The target is Bm9328, from Onchocercidae.

Target sequence: MSEKNELCEKYRKFAVERLQSDYEEMIKAVNCIVDEVKEYETLLLFINKIKVLDSEEPLKTQTNIGKDIFCEAVIDKWDHVIVKLFDDIYAELTLERAEIFITKKIELLSERAAFYERETHAVRARIHLILSSVKQLESL

Starting binder sequence: EVEIRIEPDPDGDTVVVTIARRHPAFILPIRLKMSPEVLEELLARYEDAADDDDDEEDAAVLFARAARNLPAEVLRSIIDR

Predicted complex (target, then binder):
Amino acid sequence: MSEKNELCEKYRKFAVERLQSDYEEMIKAVNCIVDEVKEYETLLLFINKIKVLDSEEPLKTQTNIGKDIFCEAVIDKWDHVIVKLFDDIYAELTLERAEIFITKKIELLSERAAFYERETHAVRARIHLILSSVKQLESL
Amino acid sequence: EVEIRIEPDPDGDTVVVTIARRHPAFILPIRLKMSPEVLEELLARYEDAADDDDDEEDAAVLFARAARNLPAEVLRSIIDR
């Protein structure tokens, strides 16, 4: 009885401390990927809008710079964009090259997010199984 | 991960505030053009907010935090035209 209770508590502790921590780290990774995809999608929308505008002038808009103070915001170099390739490596690309790269990047990142999401479900299922098994053992 | 630079405009008596943020997917420099009086008013309003802040963060930190979002807001404004 005492040794069974020690073993059950060890397995419960492993599930809570190790597996739950792994799950939380994986969820953070998924959220980071999703946020990155949203930023690539925003940039792609911007590129498509510039194509429709077909302007040669710097892009100007009025913006709230905080505390309800408005001023003119300007984007001087809109014919190129600075895009993250991987890690901390950024490249200046033409709009055409950027559109191609961003489209492929979104596809790859979305596949990676789906993979990690499936892995988080597997870890959660393993946690559930361990805790259920411990509970059954305790009732014996 | 935001760079803020304040420079006089050599062609006039305006001030140019350049904001460059390293977003997770891109870098977008934007330039804000304003009069020196508008810049002083902006800083004064952030100083007032810093005095009320329970975390005791100064005005520069509060402005930098708000400035991180400006490139995205400018992008959205242009997209929505």

All structures and effects on binding described here are a computational model's best guesses, not measurements.

## Variant 1

The R31V and I78M variant is predicted to bind far worse than the current lead, the starting design. In the lead, the binder's strand residue Arg31 pairs its backbone with the target's Val74 and forms a salt bridge with Asp76. Ile78, on the binder's second helix, rests against the target's Phe46 and Leu59. The variant has no reliable placement, so its contacts are unknown.

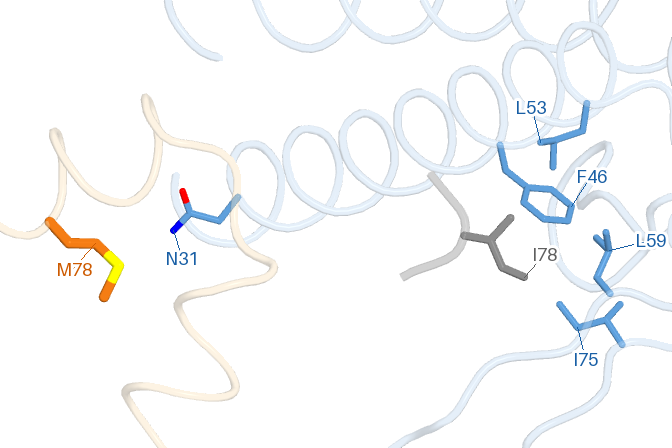
I78M, overlaid on the earlier pose near the target's Phe46 and Leu59, with the old side chain gray, the new orange and target residues blue. These views use one predicted model apiece and draw its polar contacts as dashes; the text follows the consensus of the predictions, so the two can differ.

## Variant 2

In terms of predicted binding, R31V with I78V is a large step backward, again without a trustworthy pose. Valine at 31 cannot form the salt bridge, and at 78 it offers less hydrophobic surface than isoleucine.

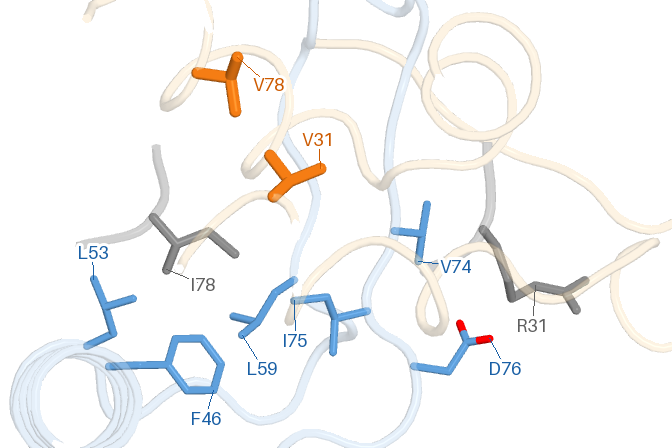
R31V and I78V, overlaid on the earlier pose near the target's Phe46, Leu59, Val74 and Asp76.

## Variant 3

Following R31L and I78V, the target is expected to be bound far worse. The pose remains uncertain, so a larger hydrophobic residue at 31 brings no rescue. Losing Arg31's charge could explain all the results so far, but position 78 also changes each time.

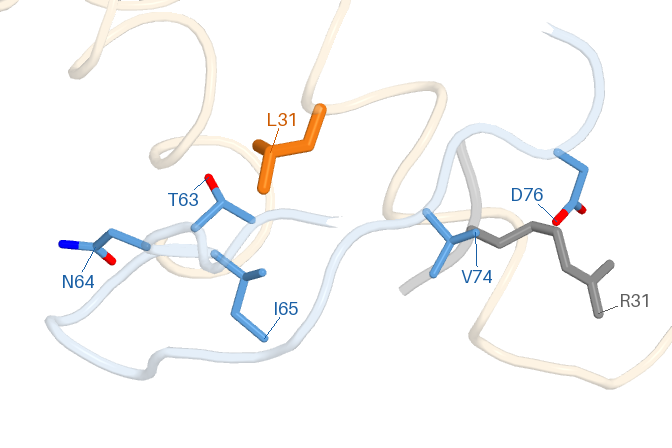
R31L, overlaid on the earlier pose near the target's Val74 and Asp76.

## Variant 4

With R45F and V74E in place, predicted binding is far weaker. On the binder's first helix, Phe45 still touches the target's Lys67 but loses arginine's hydrogen bond to that backbone and its contact with Ile69. On the second helix, Val74 nestles among the target's Thr61, Thr63, Ala73 and Ile75, whereas Glu74 only hydrogen-bonds to Thr63. A charge probably suits this sheltered spot poorly.

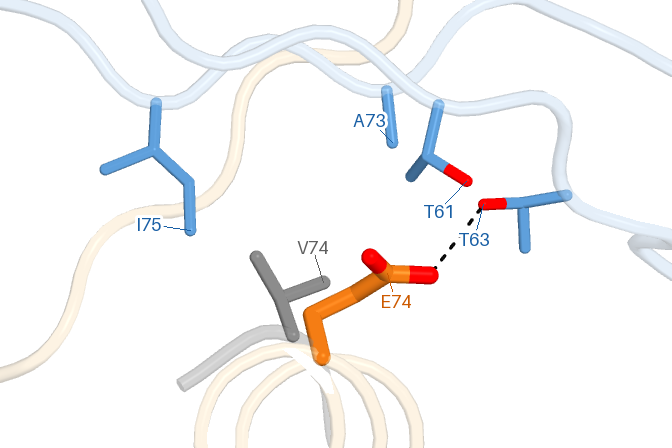
V74E beside the target's Thr61, Thr63, Ala73 and Ile75.

## Variant 5

The R21Y and L32V variant is modelled as a worse binder than the current lead. Loop position 21 makes no lasting contact either way. Val32 keeps leucine's target partners, Ile65, Cys71 and Ala73, but the binder's Lys33 loses its backbone bond to the target's Glu72. The shorter, branched side chain may disturb the strand pairing.

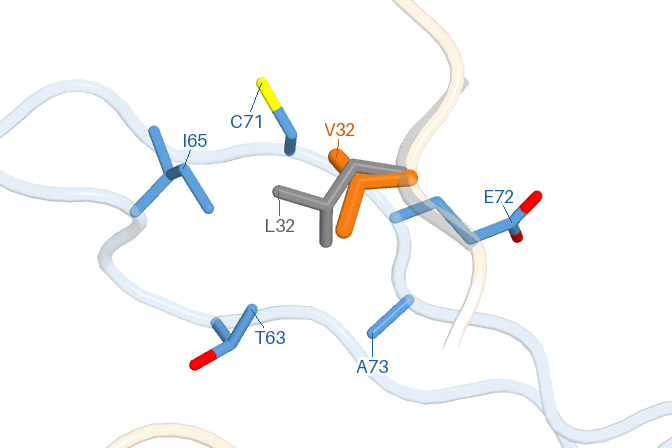
L32V beside the target's Ile65, Cys71 and Ala73.

## Variant 6

In terms of predicted binding, H23S with P24R is an improvement. Both positions lie in a binder loop facing an acidic target helix. Ser23 hydrogen-bonds to the target's Glu39, which histidine merely touched. Arg24 keeps proline's contacts with Glu36 and Glu39 and adds a salt bridge to Asp35. A donor and a positive charge plausibly complement these carboxylates, and both edits enter the current lead.

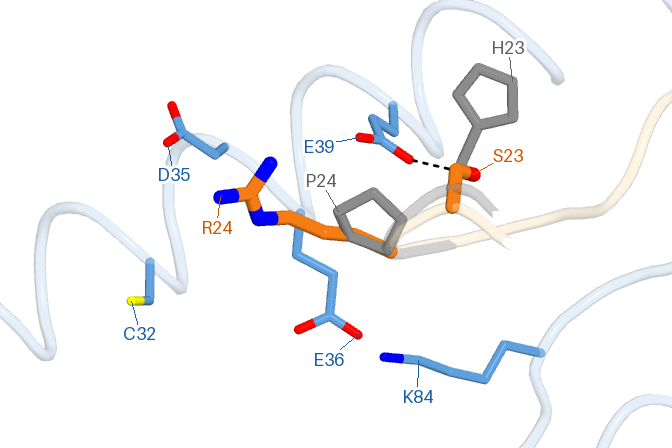
H23S and P24R beside the target's Asp35, Glu36 and Glu39.

## Variant 7

Following E41A and E73Q, the target should be bound about as well as before. Both are helix positions, and Ala41 gives up most of glutamate's contact with the target's Ile69. Gln73 hydrogen-bonds to the target's Thr63 and the backbone of Asn64, which glutamate only grazed. The changes may cancel or may each matter little, and neither is kept.

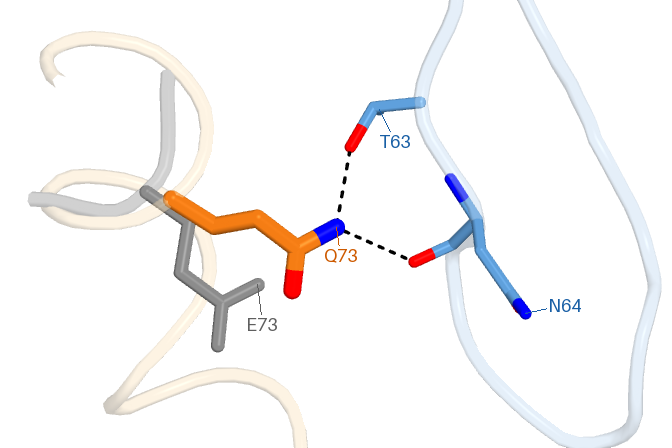
E73Q beside the target's Thr63 and Asn64.

## Variant 8

With P29R and I78Q in place, modelled binding is weaker. Loop position 29 only brushes the target as either residue. Ile78 contacts the target's Phe46, Leu59, Thr61 and Ile75, while Gln78 retains only Leu59. A polar amide in this largely hydrophobic hollow is the likelier cause.

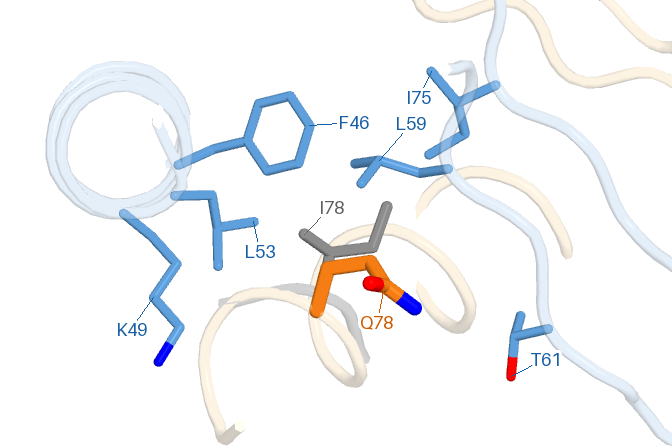
I78Q beside the target's Phe46, Leu59, Thr61 and Ile75.

## Variant 9

The L32Y and L75W variant is predicted to bind about as well as the current lead, which stays unchanged. Tyr32 keeps leucine's partners and also reaches the target's Thr63. Trp75, on the second helix, stays against the target's Phe46 but loses Thr42. Together, these aromatic rings seem to be tolerated without a net benefit.

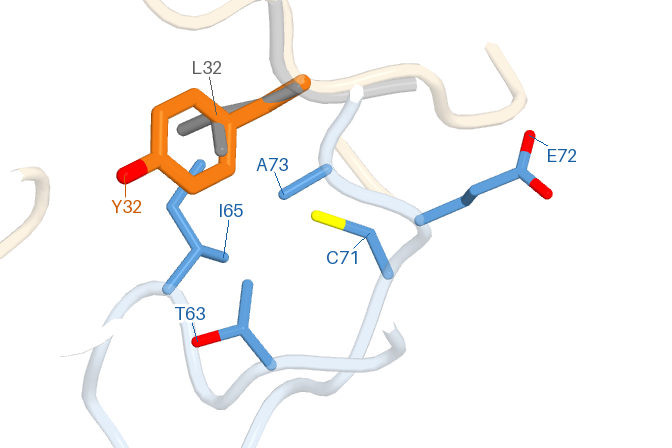
L32Y beside the target's Thr63, Ile65, Cys71 and Ala73.

## Variant 10

In terms of predicted binding, R22W with L32R is a major setback. No dependable pose emerges. In the lead, the binder's loop residue Arg22 lies against the target's Tyr90, and Leu32 covers a nonpolar patch. Placing a charge on that patch could be costly, though Trp22 may also contribute.

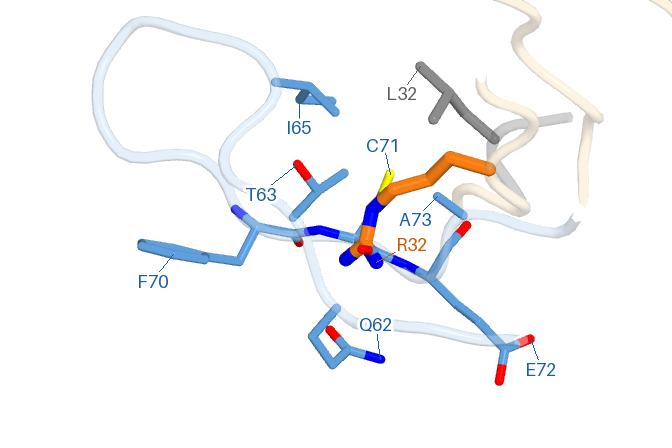
L32R, overlaid on the earlier pose near the target's Ile65, Cys71 and Ala73.

## Variant 11

Following L75R and S77R, the target is expected to be bound much less well, and the variant cannot be placed reliably. In the lead's second helix, Leu75 meets the target's Thr42 and Phe46, while Ser77 hydrogen-bonds to Thr61. Since the variant with Trp75 holds up, charge seems a likelier problem there than size. Arg77 might also crowd the interface.

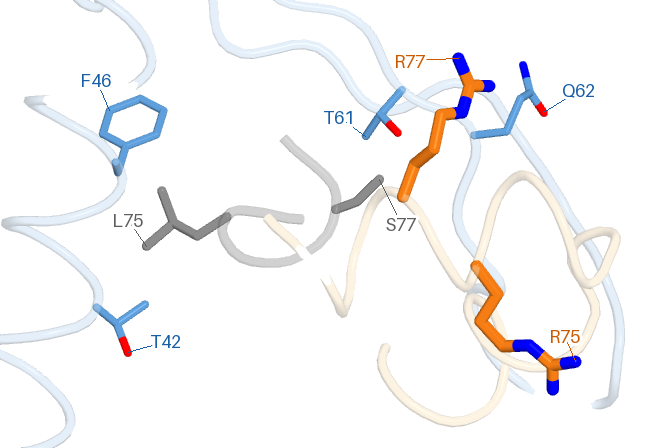
L75R and S77R, overlaid on the earlier pose near the target's Thr42, Phe46 and Thr61.

## Variant 12

With R24P and I27P in place, computed binding is far weaker. Restoring Pro24 removes the salt bridge to the target's Asp35, and the binder's Ser23 and Ala25 lose their hydrogen bonds to Glu39. Pro27 keeps a backbone bond to the target's Ile82 but trades isoleucine's packing against Ile82 and Tyr90 for Leu43. The starting design accommodates Pro24, so the added proline may be what distorts the loop.

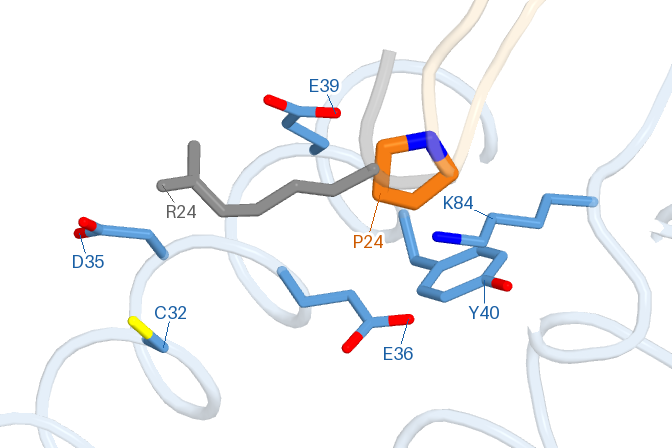
R24P beside the target's Asp35, Glu39, Tyr40 and Lys84.

## Variant 13

The R24A and F26I variant is predicted to be a worse binder. Ala24 still touches the target's Glu36 but cannot bridge to Asp35. In the same loop, Ile26 keeps phenylalanine's contact with the target's Leu43 and exchanges Glu39 for Val83. Both edits loosen contact with the acidic helix, which may explain the decline.

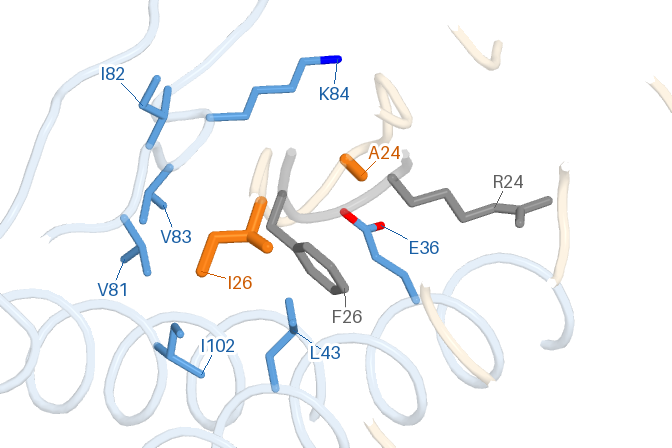
R24A and F26I beside the target's Glu36, Leu43 and Val83.

## Variant 14

In terms of predicted binding, I27M with K33I is a step forward, and both edits join the current lead. Met27 preserves the backbone bond and packing with the target's Ile82, though it loses Tyr90. Ile33, like lysine, bonds to the target's Glu72 backbone and touches Val74. The contacts do not explain the gain, although isoleucine generally favors strands and may suit a valine neighbor.

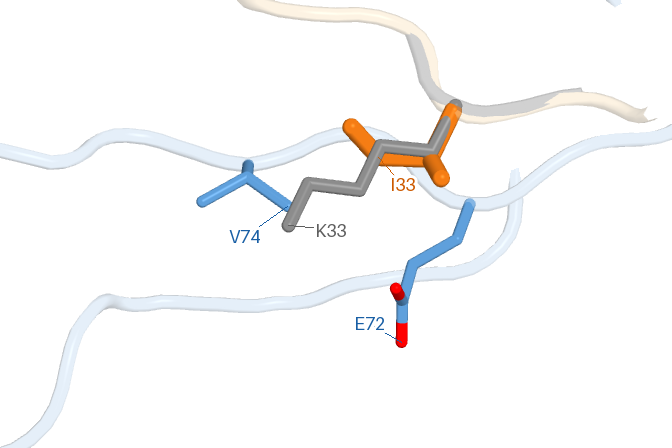
K33I beside the target's Glu72 and Val74.

## Variant 15

Following A25M and L70N, the target is expected to be bound far worse. Met25 keeps alanine's backbone bond to the target's Lys84 but loses its hold on Glu39, as does the binder's Ser23. The larger side chain may displace the loop. On the second helix, Asn70 swaps leucine's hydrophobic contact with the target's Ile65 for a hydrogen bond to Thr63, possibly a poor exchange.

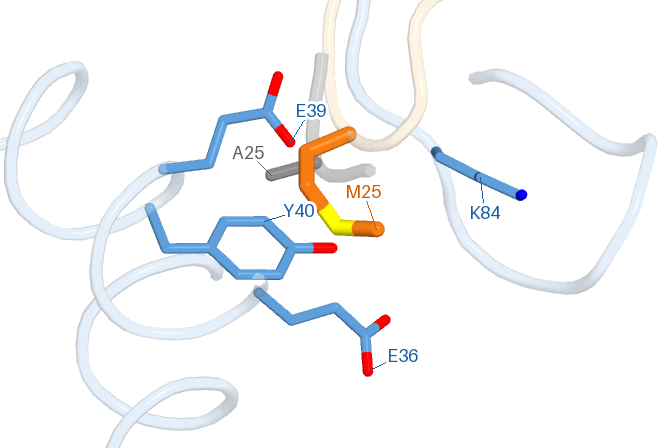
A25M beside the target's Glu36, Glu39, Tyr40 and Lys84.

## Variant 16

With L75M and R81Q in place, predicted binding is stronger, and both edits are carried forward. Flexible Met75 keeps leucine's contacts with the target's Thr42 and Phe46 and also reaches Leu43. At the binder's C-terminus, Gln81 retains arginine's hydrogen bonds to the target's Lys49 and Lys60. Fuller packing or less repulsion from those lysines could account for the gain.

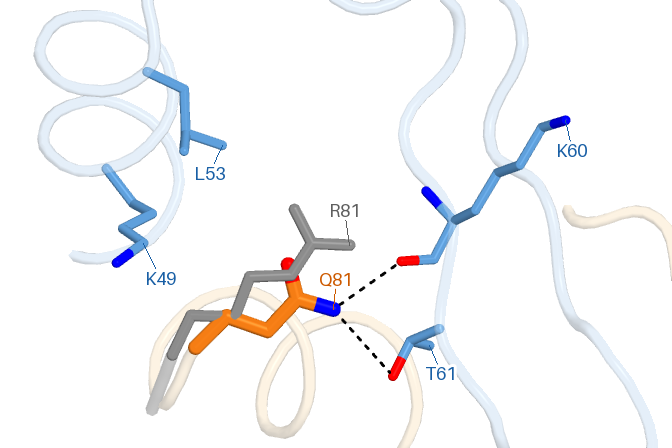
R81Q beside the target's Lys49 and Lys60.

## Variant 17

The F26K and I79Q variant is modelled as a far worse binder than the current lead. Lys26 gains a backbone bond to the target's Ile82 but loses phenylalanine's packing against Glu39 and Leu43. On the second helix, Gln79 keeps the target's Phe46 and gains Lys49, but loses isoleucine's contacts with Thr42 and Leu45. Polar groups probably cover these surfaces less well.

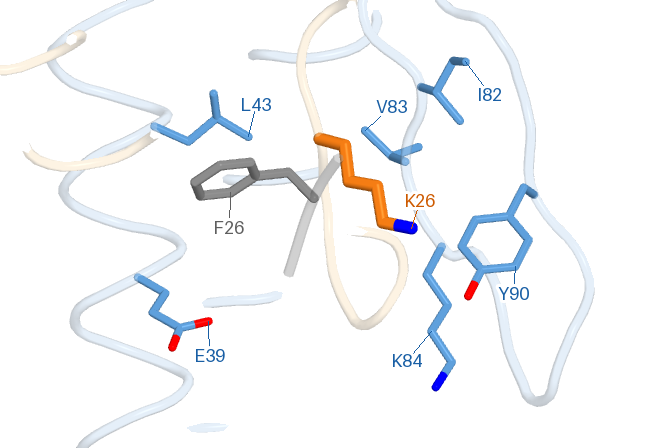
F26K beside the target's Glu39, Leu43 and Ile82.

## What the predictions favor

The best design is variant 16, which carries H23S, P24R, I27M, K33I, L75M and R81Q and is predicted to bind far better than the start.

Final binder sequence: EVEIRIEPDPDGDTVVVTIARRSRAFMLPIRLIMSPEVLEELLARYEDAADDDDDEEDAAVLFARAARNLPAEVMRSIIDQ

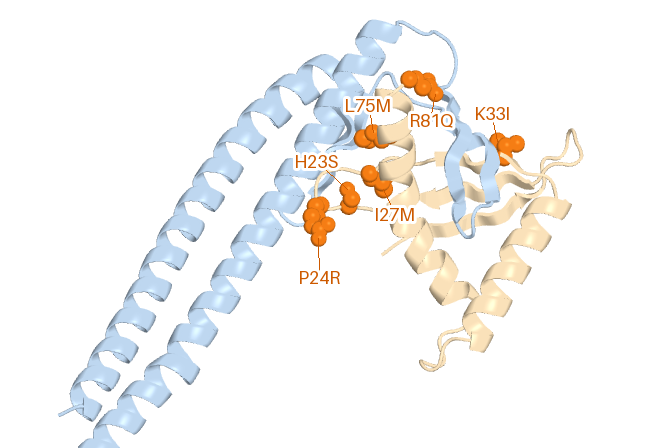
The final complex, with the target pale blue, the binder pale orange and the changed side chains as orange spheres.

Because every edit comes paired with another, preferences at single positions remain inferences. In the binder's loop, the predictions favor a small hydrogen-bonding residue at 23 and arginine at 24, facing the target's Asp35, Glu36 and Glu39. They also favor small Ala25, aromatic Phe26 and a nonpolar residue such as methionine at 27.

Along the binder's strand, they favor backbone pairing with the target's Glu72 and Val74, with Arg31 facing Asp76, leucine or tyrosine at 32, and isoleucine at 33. The first helix does best with Arg45 bonded to the target's Lys67 backbone.

The second helix should stay hydrophobic at 70, 74, 75, 78 and 79, covering the target's Phe46, Leu59, Ile65 and Ile75, with Ser77 beside Thr61 and neutral Gln81 at the end. The predictions argue against charged or polar residues on that hydrophobic face or at 26 and 32, extra bulk at 25, proline at 27, and giving up Arg24 or Arg31.